# Substitutions in a minibinder against glutathione S-transferase

The target is glutathione S-transferase from Pseudomonadota.

Target sequence: MHYNDHFNLGKIDMTTTIYGLSGSRAIRSLWAIEETGIEYTHVPTHFFNDSKTPEYLAINPNGRIPALADGDTMLFESMAINLYLTGRYAPQLHPGNDLDLAKTMQWSVWAISEIEPLQMQIVVQKFFSGGNPDQSIIDNAGKQLDRPLLVLDTHLATTNYLLGDEFSVADLNLAGVMLLLQMVDLDLSPYGKVSSWLNQCYNRDALKRAQALD

Starting binder sequence: SFKKDMLGMLKNMLMVMVDYFDLSEDKTDEIEEEREDFKDKINSLDLTDEELIKRVLDFAKEIFNKYVDADYEEFLKTKEMKKILTALAYFYN

Modelled complex:
């Protein structure tokens, strides 16, 4: 049997499958796959147990959500999943050249390094303090967010979305991380361009569909 | 650790439940004393296994049903309880 014939006999299920819960970081990639408009299978996957089985660890060896299985392709890390999904299924959302790809990665890595740790400090105090949050930690994290939020607000004063006039995977990745700021009710009123941009991103029907999945 | 952070989530969930006592129009000194006693018990919890966690959740349901004129299952689906569960997923995942 010729190798290509064996592979072409459909031995691999062509169902695009995404694993995770909308009430977790997996929302970032559930949103992305909804933006593509493809048919896909969502498998609700709980981070306590479902993500720890040998079957799941074969897809994502970290035992975390989300993960993607698409034919032989298995990916973890929401931002990598999102780049894969837009490059393969939604080219209108994907960076069209090397510079835009670099800027997509710039804002995506920036979100993880400059935004995520500070918003997690607030989450820890608001949700894991046993009802006794340290307000000084919350206030200090909010103050430290002033610099990255000003950087973002200044950039958005010159462009409608991160890369230009149209929503792209760069916006999806960053706004997906910043959903947590909404959950902790951080006051974004000093950052009018950030607030307006988040409203545009969060009003997209694909996000609403992703949030309703489970 | 997982057990420590689960304990923190359970304590926060129970504190949200205690705030539902404030929805009662007929507060008395007796209700306020039981509320404060419950807060003290929540803060003193030292949970080391899943069976004990389940027993604490059953106790919380009993206290909720005793003092709160609301459906417990609908309380668990409230926006605030979903936020707590989401926060747990963000922290642990």
């Amino acid at each position: 049997m010729h190798y290509n014939d064996h592979f072409n006999l459909g031995k691999i299920d062509m169902t695009t499958t995404i694993y995770g819960l909308s009430g977790s970081r997996a929302i970032r990639s559930l949103w992305a796959i909804e933006e593509t408009g493809i048919e896909y299978t969502h498998v609700p996957t709980h981070f306590f147990n479902d993500s720890k089985t040998p079957e799941y660890l074969a897809i994502n060896p970290n035992g975390r959500i989300p993960a993607l299985a698409d034919g032989d392709t298995m990916l973890f890390e929401s931002m990598a999943i999102n780049l894969y999904l837009t490059g393969r299924y939604a080219p209108q959302l994907h960076p069209g050249n090397d510079l835009d790809l670099a800027k997509t990665m710039q804002w995506s890595v920036w979100a993880i390094s400059e935004i995520e740790p500070l918003q997690m400090q607030i989450v820890v105090q608001k949700f894991f303090s046993g009802g006794n949050p340290d307000q000084s930690i919350i206030d200090n994290a909010g103050k430290q967010l002033d610099r990255p939020l000003l950087v973002l607000d200044t950039h958005l004063a010159t462009t409608n979305y991160l890369l230009g006039d149209e929503f792209s995977v760069a916006d999806l990745n960053l706004a997906g991380v910043m959903l947590l700021l909404q959950m902790v009710d951080l006051d974004l009123s000093p950052y009018g361009k950030v607030s307006s941009w988040l409203n545009q991103c969060y009003n997209r029907d694909a996000l609403k569909r992703a949030q309703a999945l489970d | 650790s997982f057990k420590k952070d689960m304990l923190g989530m359970l304590k926060n969930m129970l504190m949200v439940m205690v705030d539902y006592f404030d929805l009662s129009e007929d507060k008395t000194d007796e209700i306020e004393e039981e509320r404060e006693d419950f807060k003290d018990k929540i803060n003193s919890l030292d949970l080391t296994d899943e069976e004990l966690i389940k027993r604490v959740l059953d106790f919380a349901k009993e206290i909720f049903n005793k003092y709160v004129d609301a459906d417990y299952e609908e309380f668990l689906k409230t926006k605030e309880m979903k936020k707590i569960l989401t926060a747990l997923a963000y922290f642990y995942n």

All structures and binding effects here are computed, not measured, and may be mistaken.

## N93->Q

N93->Q leaves predicted binding about the same as in the starting design. N93, the binder's last residue, lies against target F47, R64 and I65 and forms hydrogen bonds with R64 and the backbone of I65. Glutamine carries the same amide one carbon farther out, but the mutant's placement is too uncertain to show whether those bonds survive. N93 stays.

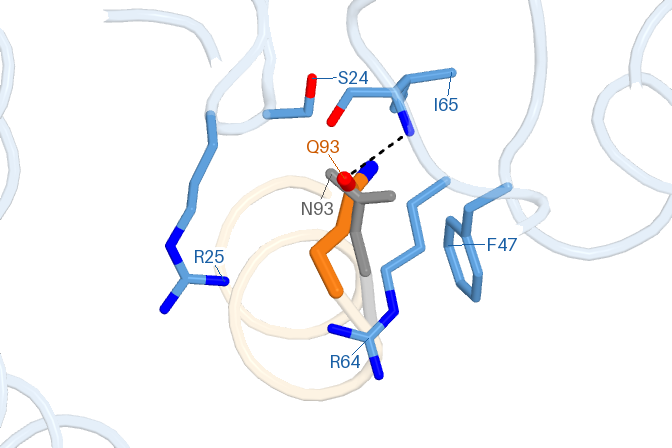
N93->Q near target F47, R64 and I65, with the old side chain in gray, the new one in orange and target residues in blue. Throughout, dashed lines are the polar contacts of just the one model drawn; some don't hold up in repeat predictions, and the text doesn't count them.

## Y90->N

With Y90->N, predicted binding is weaker. Y90, in binder helix 5, rests against target S24, R25, M120 and L180, and its backbone hydrogen-bonds to R25. Asparagine offers much less nonpolar surface, which may matter in this design, though the mutant cannot be placed reliably enough to tell. The starting sequence remains the best design so far.

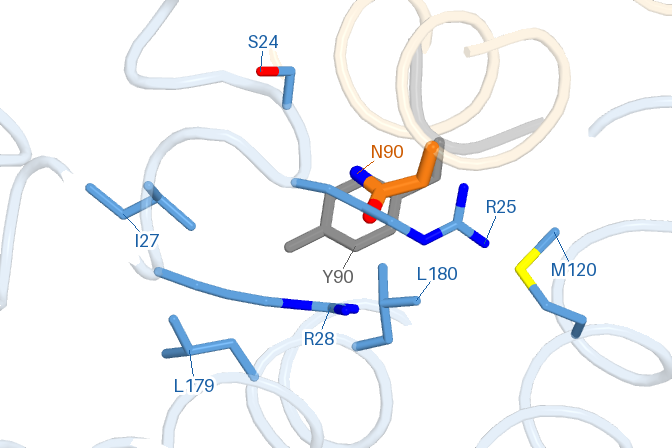
Y90->N among target S24, R25, M120 and L180.

## M6->W

The M6->W mutant is about as likely to bind as the starting design, by the model. M6, in binder helix 1, has no consistent contact with the target, whereas the larger tryptophan reaches target F48. Two aromatic side chains can pair well, but this pairing brings no clear benefit and is not kept.

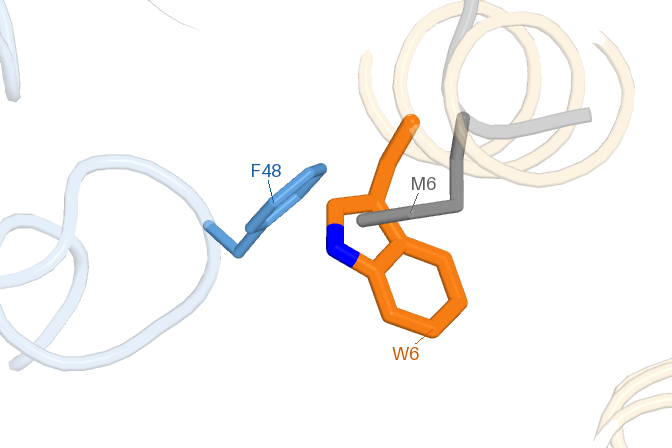
M6->W beside target F48, with the old binder superimposed on the new pose.

## G8->N/K54->Q/F91->L

Predicted binding is far stronger with G8->N/K54->Q/F91->L. In binder helix 1, G8 only grazes target G130, while N8 lies along F128, S129 and G130 and hydrogen-bonds to the backbone of F128. An amide suits such a stretch, where the target's main chain offers polar partners.

In binder helix 3, K54 has no lasting contact, whereas Q54 brushes target F48 and N49, and the binder's nearby E50 now meets F48. In helix 5, L91 touches the same nonpolar target residues as F91 did: M120, V124 and F128.

The new hydrogen bond is a plausible contributor, but the substitutions arrive together and none can take the credit alone. This mutant becomes the best design so far.

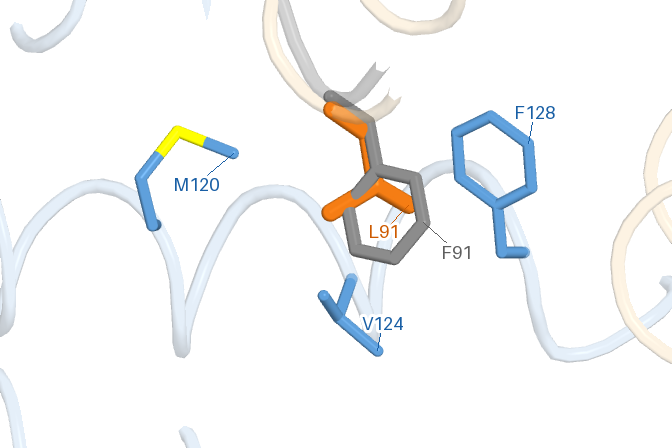
F91->L against target M120, V124 and F128.

## M15->Q

Adding M15->Q makes the design more likely to bind, by the model. M15, in binder helix 1, skims target G130 and G131, and Q15 has no regular contact at all. Elsewhere, binder Q54 settles against target F48, and binder Y92 against target K52. The contacts of position 15 do not explain the gain, which may come from a small shift in how the binder sits. Q15 is carried forward.

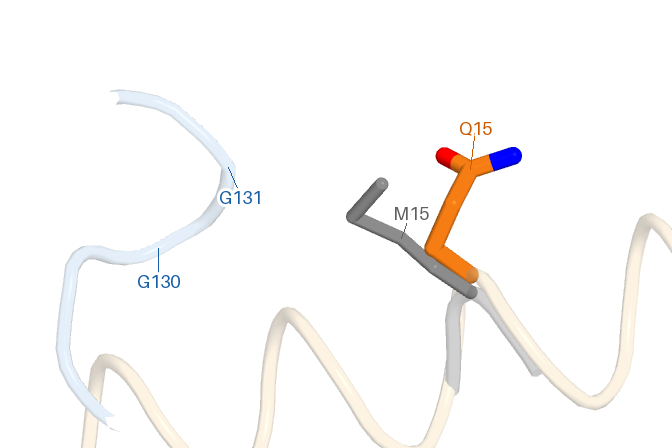
M15->Q near target G130 and G131.

## I53->V

I53->V weakens predicted binding. In binder helix 3, both side chains touch target F48, but valine is one carbon smaller. Binder Q54 loses target F48, M6 loses target F128 and Y92 loses target K52, while binder E50 and L88 pick up target N49 and F128, respectively. The fuller isoleucine may seat the helix against F48 in a way that supports other contacts. I53 is retained.

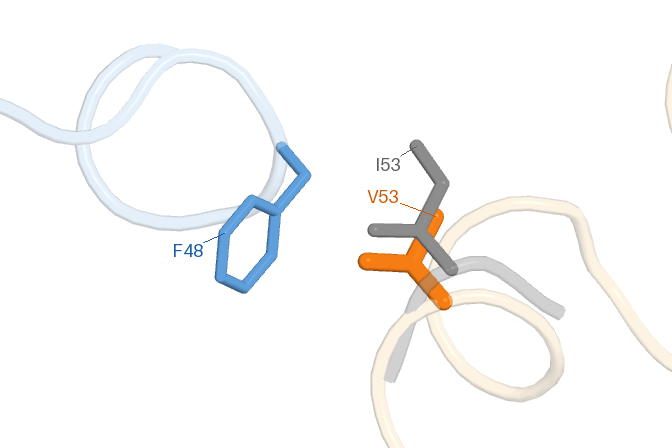
I53->V next to target F48.

## Y20->H

Predicted binding is essentially unchanged by Y20->H. Neither tyrosine nor histidine at this site in binder helix 1 holds a contact with the target, which is consistent with the exchange of rings mattering little. The best design so far keeps Y20.

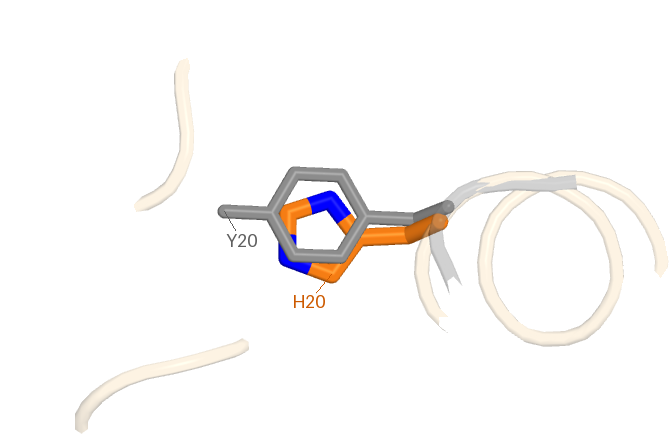
Y20->H, with no target residue close enough to draw.

## D5->W

By the model, D5->W makes the design neither more nor less likely to bind. D5, in binder helix 1, already leans on target F128, and tryptophan extends that contact to V124. A large ring seems a better match than a carboxylate for these nonpolar residues, yet the extra coverage gives no evident advantage. D5 stays.

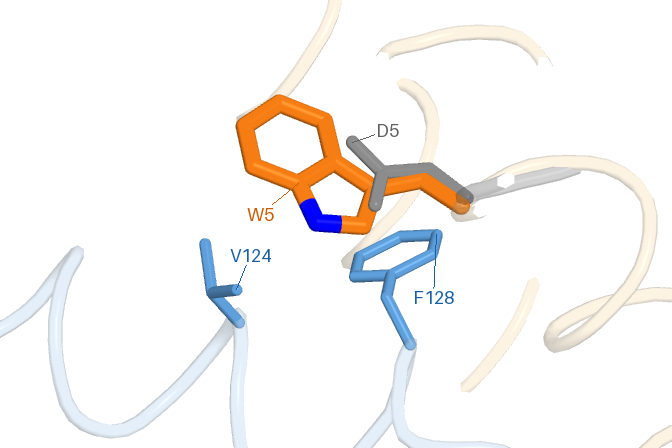
D5->W beside target V124 and F128.

## T86->I

T86->I has little effect on predicted binding. Both residues, in binder helix 5, sit against target G23 and M183. Isoleucine keeps threonine's branched shape but lacks its hydroxyl, which suggests that the hydroxyl is dispensable here. The substitution is not adopted.

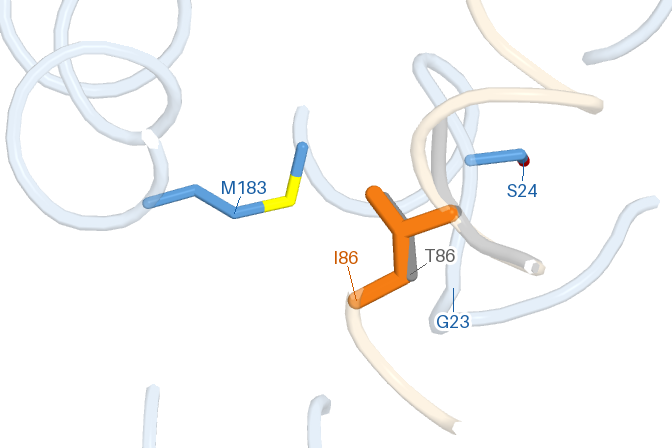
T86->I near target G23, S24 and M183.

## N65->K

The N65->K mutant is level with the best design so far in predicted binding. This position in binder helix 3 makes no persistent target contact before or after, so the added positive charge has no apparent partner across the interface. N65 remains.

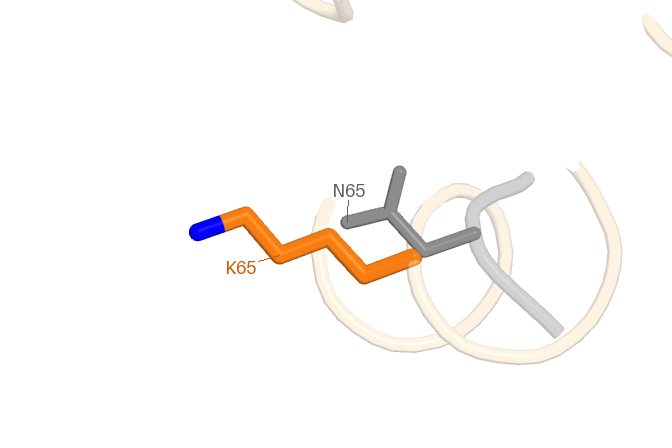
N65->K, with no target residue near enough to be shown.

## N12->Y

N12->Y strengthens predicted binding. N12, in binder helix 1, makes only glancing contact with target K126 and F127. Tyrosine lies against F127, G130 and G131, and binder K83 gains a hydrogen bond to the backbone of target M183. Glycines leave the main chain exposed, so a flat ring can plausibly rest on this loop while also meeting the neighbouring phenylalanine. The mutant is now the best design so far.

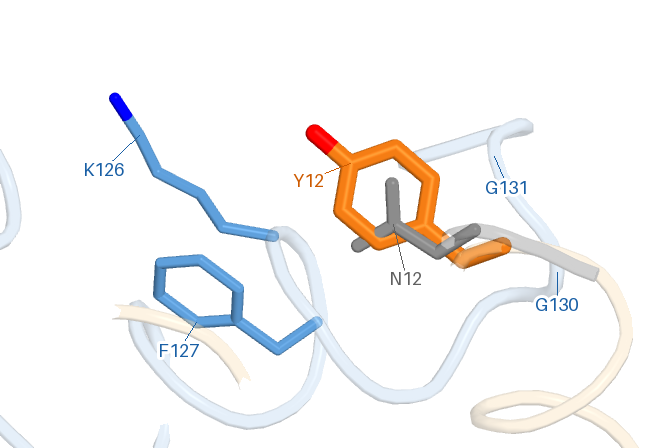
N12->Y with target K126, F127, G130 and G131.

## E80->Y/K83->Y/L88->N

The E80->Y/K83->Y/L88->N mutant is less likely to bind, by the model. All three sites are in binder helix 5. E80 grazes target F127, while Y80 has no stable contact. Y83 still touches target F127 and M183 and adds Q182, but gives up lysine's salt bridge with D185 and its hydrogen bond to the M183 backbone. L88 rests on target F47, whereas the polar N88 only brushes F47, F48 and F128.

Binder helix 1 also loses contacts with target F128 and G130, although binder F2 and E50 gain some with target F48 and N49. The missing charge pair and the loss of leucine's nonpolar contact are both reasonable causes, and this mutant cannot separate them. None of the substitutions is kept.

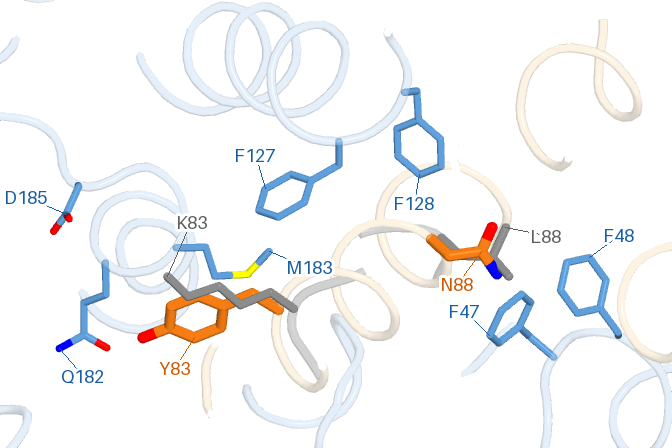
K83->Y/L88->N with target F47, F48, F127, F128, Q182, M183 and D185.

## D5->L

With D5->L, predicted binding stays about where it was. Leucine touches target F128 just as aspartate does. Together with the tryptophan mutant, this suggests that binder position 5 tolerates quite different side chains and gains little from being nonpolar. D5 is again retained.

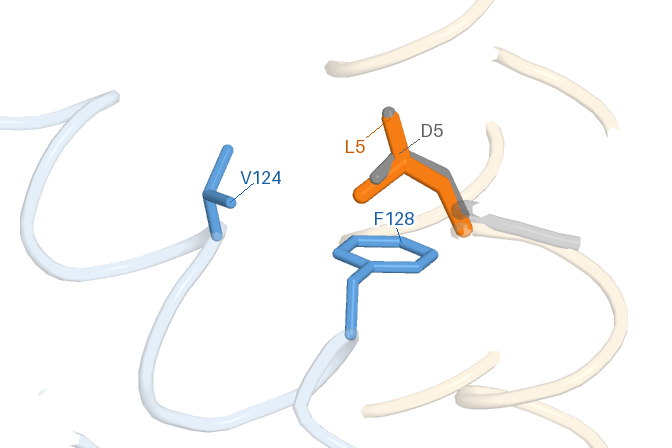
D5->L beside target V124 and F128.

## M6->W/K83->T/A89->I

Predicted binding is far weaker with M6->W/K83->T/A89->I. Binder M6, which touches target F128 in the best design so far, gives way to a tryptophan that meets F48 instead. T83 stays against target F127 and M183 but forms neither the salt bridge to D185 nor the hydrogen bond to the M183 backbone. A89, in binder helix 5, fits against target S24 and F47, while the bulkier I89 keeps only S24.

Binder D5 also loses target F128, and binder Y12 loses target G130 and G131, despite some new contacts elsewhere. Crowding at 89 and the lost charge at 83 are plausible causes. M6->W was neutral alone, but in an earlier design, so it cannot be excluded. The mutant is set aside.

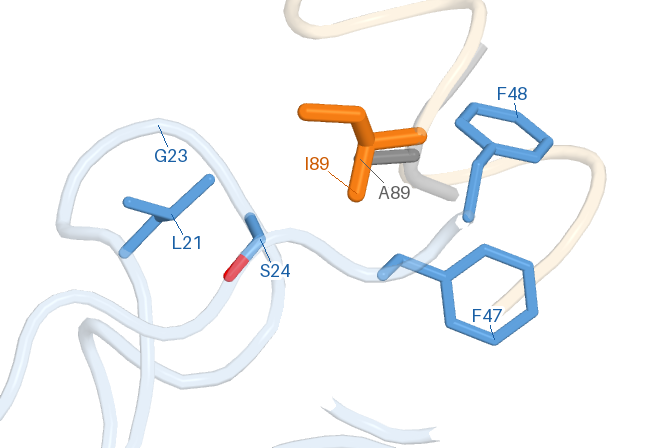
A89->I near target G23, S24, F47 and F48.

## Y90->N in the updated design

Made in the best design so far, Y90->N leaves predicted binding about the same. N90 keeps the backbone hydrogen bond to target R25 and still touches R25, M120 and L180, losing only S24. The same substitution weakened predicted binding in the starting design, so the substitutions adopted since may make the binder less dependent on this ring. Y90 stays.

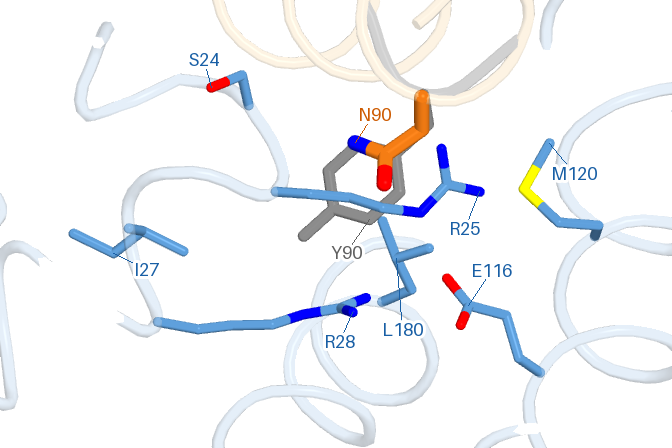
Y90->N surrounded by target S24, R25, E116, M120 and L180.

## K83->R

The model finds the K83->R mutant about equally likely to bind. Arginine reproduces what lysine does in binder helix 5: it lies against target F127 and M183, hydrogen-bonds to the M183 backbone and pairs with D185. Either long, positively charged side chain appears to suit the site, and K83 is kept.

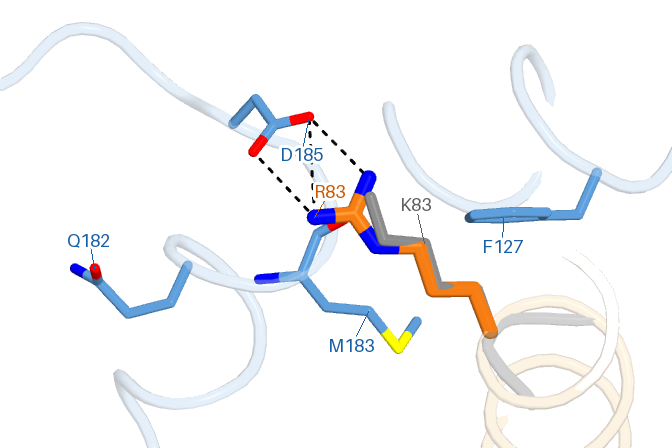
K83->R with target F127, Q182, M183 and D185.

## Y12->D/E74->D/Y90->F

Y12->D/E74->D/Y90->F gives weaker predicted binding. Binder D12 touches target G130 and hydrogen-bonds to the backbone of G131, but lacks tyrosine's contact with F127. Binder K11 also loses target G130, and K83 loses its hydrogen bond to target M183.

Position 74, in binder helix 4, holds no target contact with either residue, and binder F90 preserves the contacts of Y90. Losing the ring at 12 is therefore the likeliest cause, in line with the N12->Y result, though it is not isolated here. These substitutions are not carried forward.

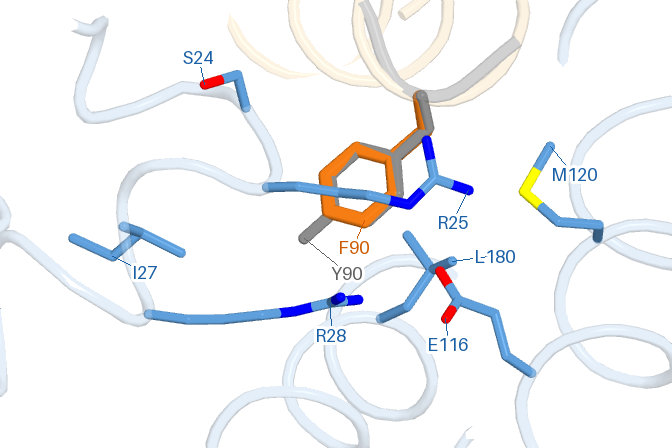
Y90->F among target S24, R25, M120 and L180.

## The design with G8->N/N12->Y/M15->Q/K54->Q/F91->L

The best design overall carries G8->N/N12->Y/M15->Q/K54->Q/F91->L. Its predicted binding is far stronger than that of the starting design, and its interface is modelled with confidence.

Final binder sequence: SFKKDMLNMLKYMLQVMVDYFDLSEDKTDEIEEEREDFKDKINSLDLTDEELIQRVLDFAKEIFNKYVDADYEEFLKTKEMKKILTALAYLYN

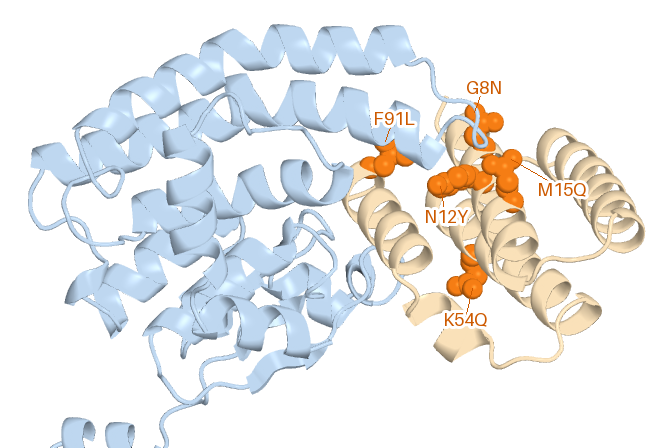
The whole final complex, with the target in pale blue, the binder in pale orange and the side chains that differ from the start as orange spheres.

## What this target wants from a binder

The predictions favor a binder that covers two pairs of target phenylalanines, F47 with F48 and F127 with F128, and makes polar bonds around them.

Binder helix 5 carries much of the interface. The favored designs have lysine or arginine at 83 to reach target D185, leucine at 88 and a small alanine at 89 against target F47, and leucine at 91 against target F128. Apart from the lysine and arginine comparison, evidence for these choices comes from combined mutants. Tyrosine is the safer residue at 90, although asparagine is tolerated in the improved design. Binder I84 and A87 against target F127, and Y92 against target F47, are never varied.

In binder helix 1, the predictions favor an aromatic ring at 12 over target F127, G130 and G131, and glutamine over methionine at 15, each supported by a single substitution. Asparagine at 8, adopted as part of a group, supplies a hydrogen bond to the target backbone. In helix 3, binder E50, I53, Q54 and L57 gather around target F48, with isoleucine preferred to valine at 53.

The predictions argue against shrinking binder I53, and against combinations that remove the positive charge at 83, make 88 polar, enlarge 89 or replace the ring at 12 with aspartate. They show no benefit from extra nonpolar bulk at binder positions 5, 6 or 86, or from the substitutions at 20 and 65, which lie outside the interface.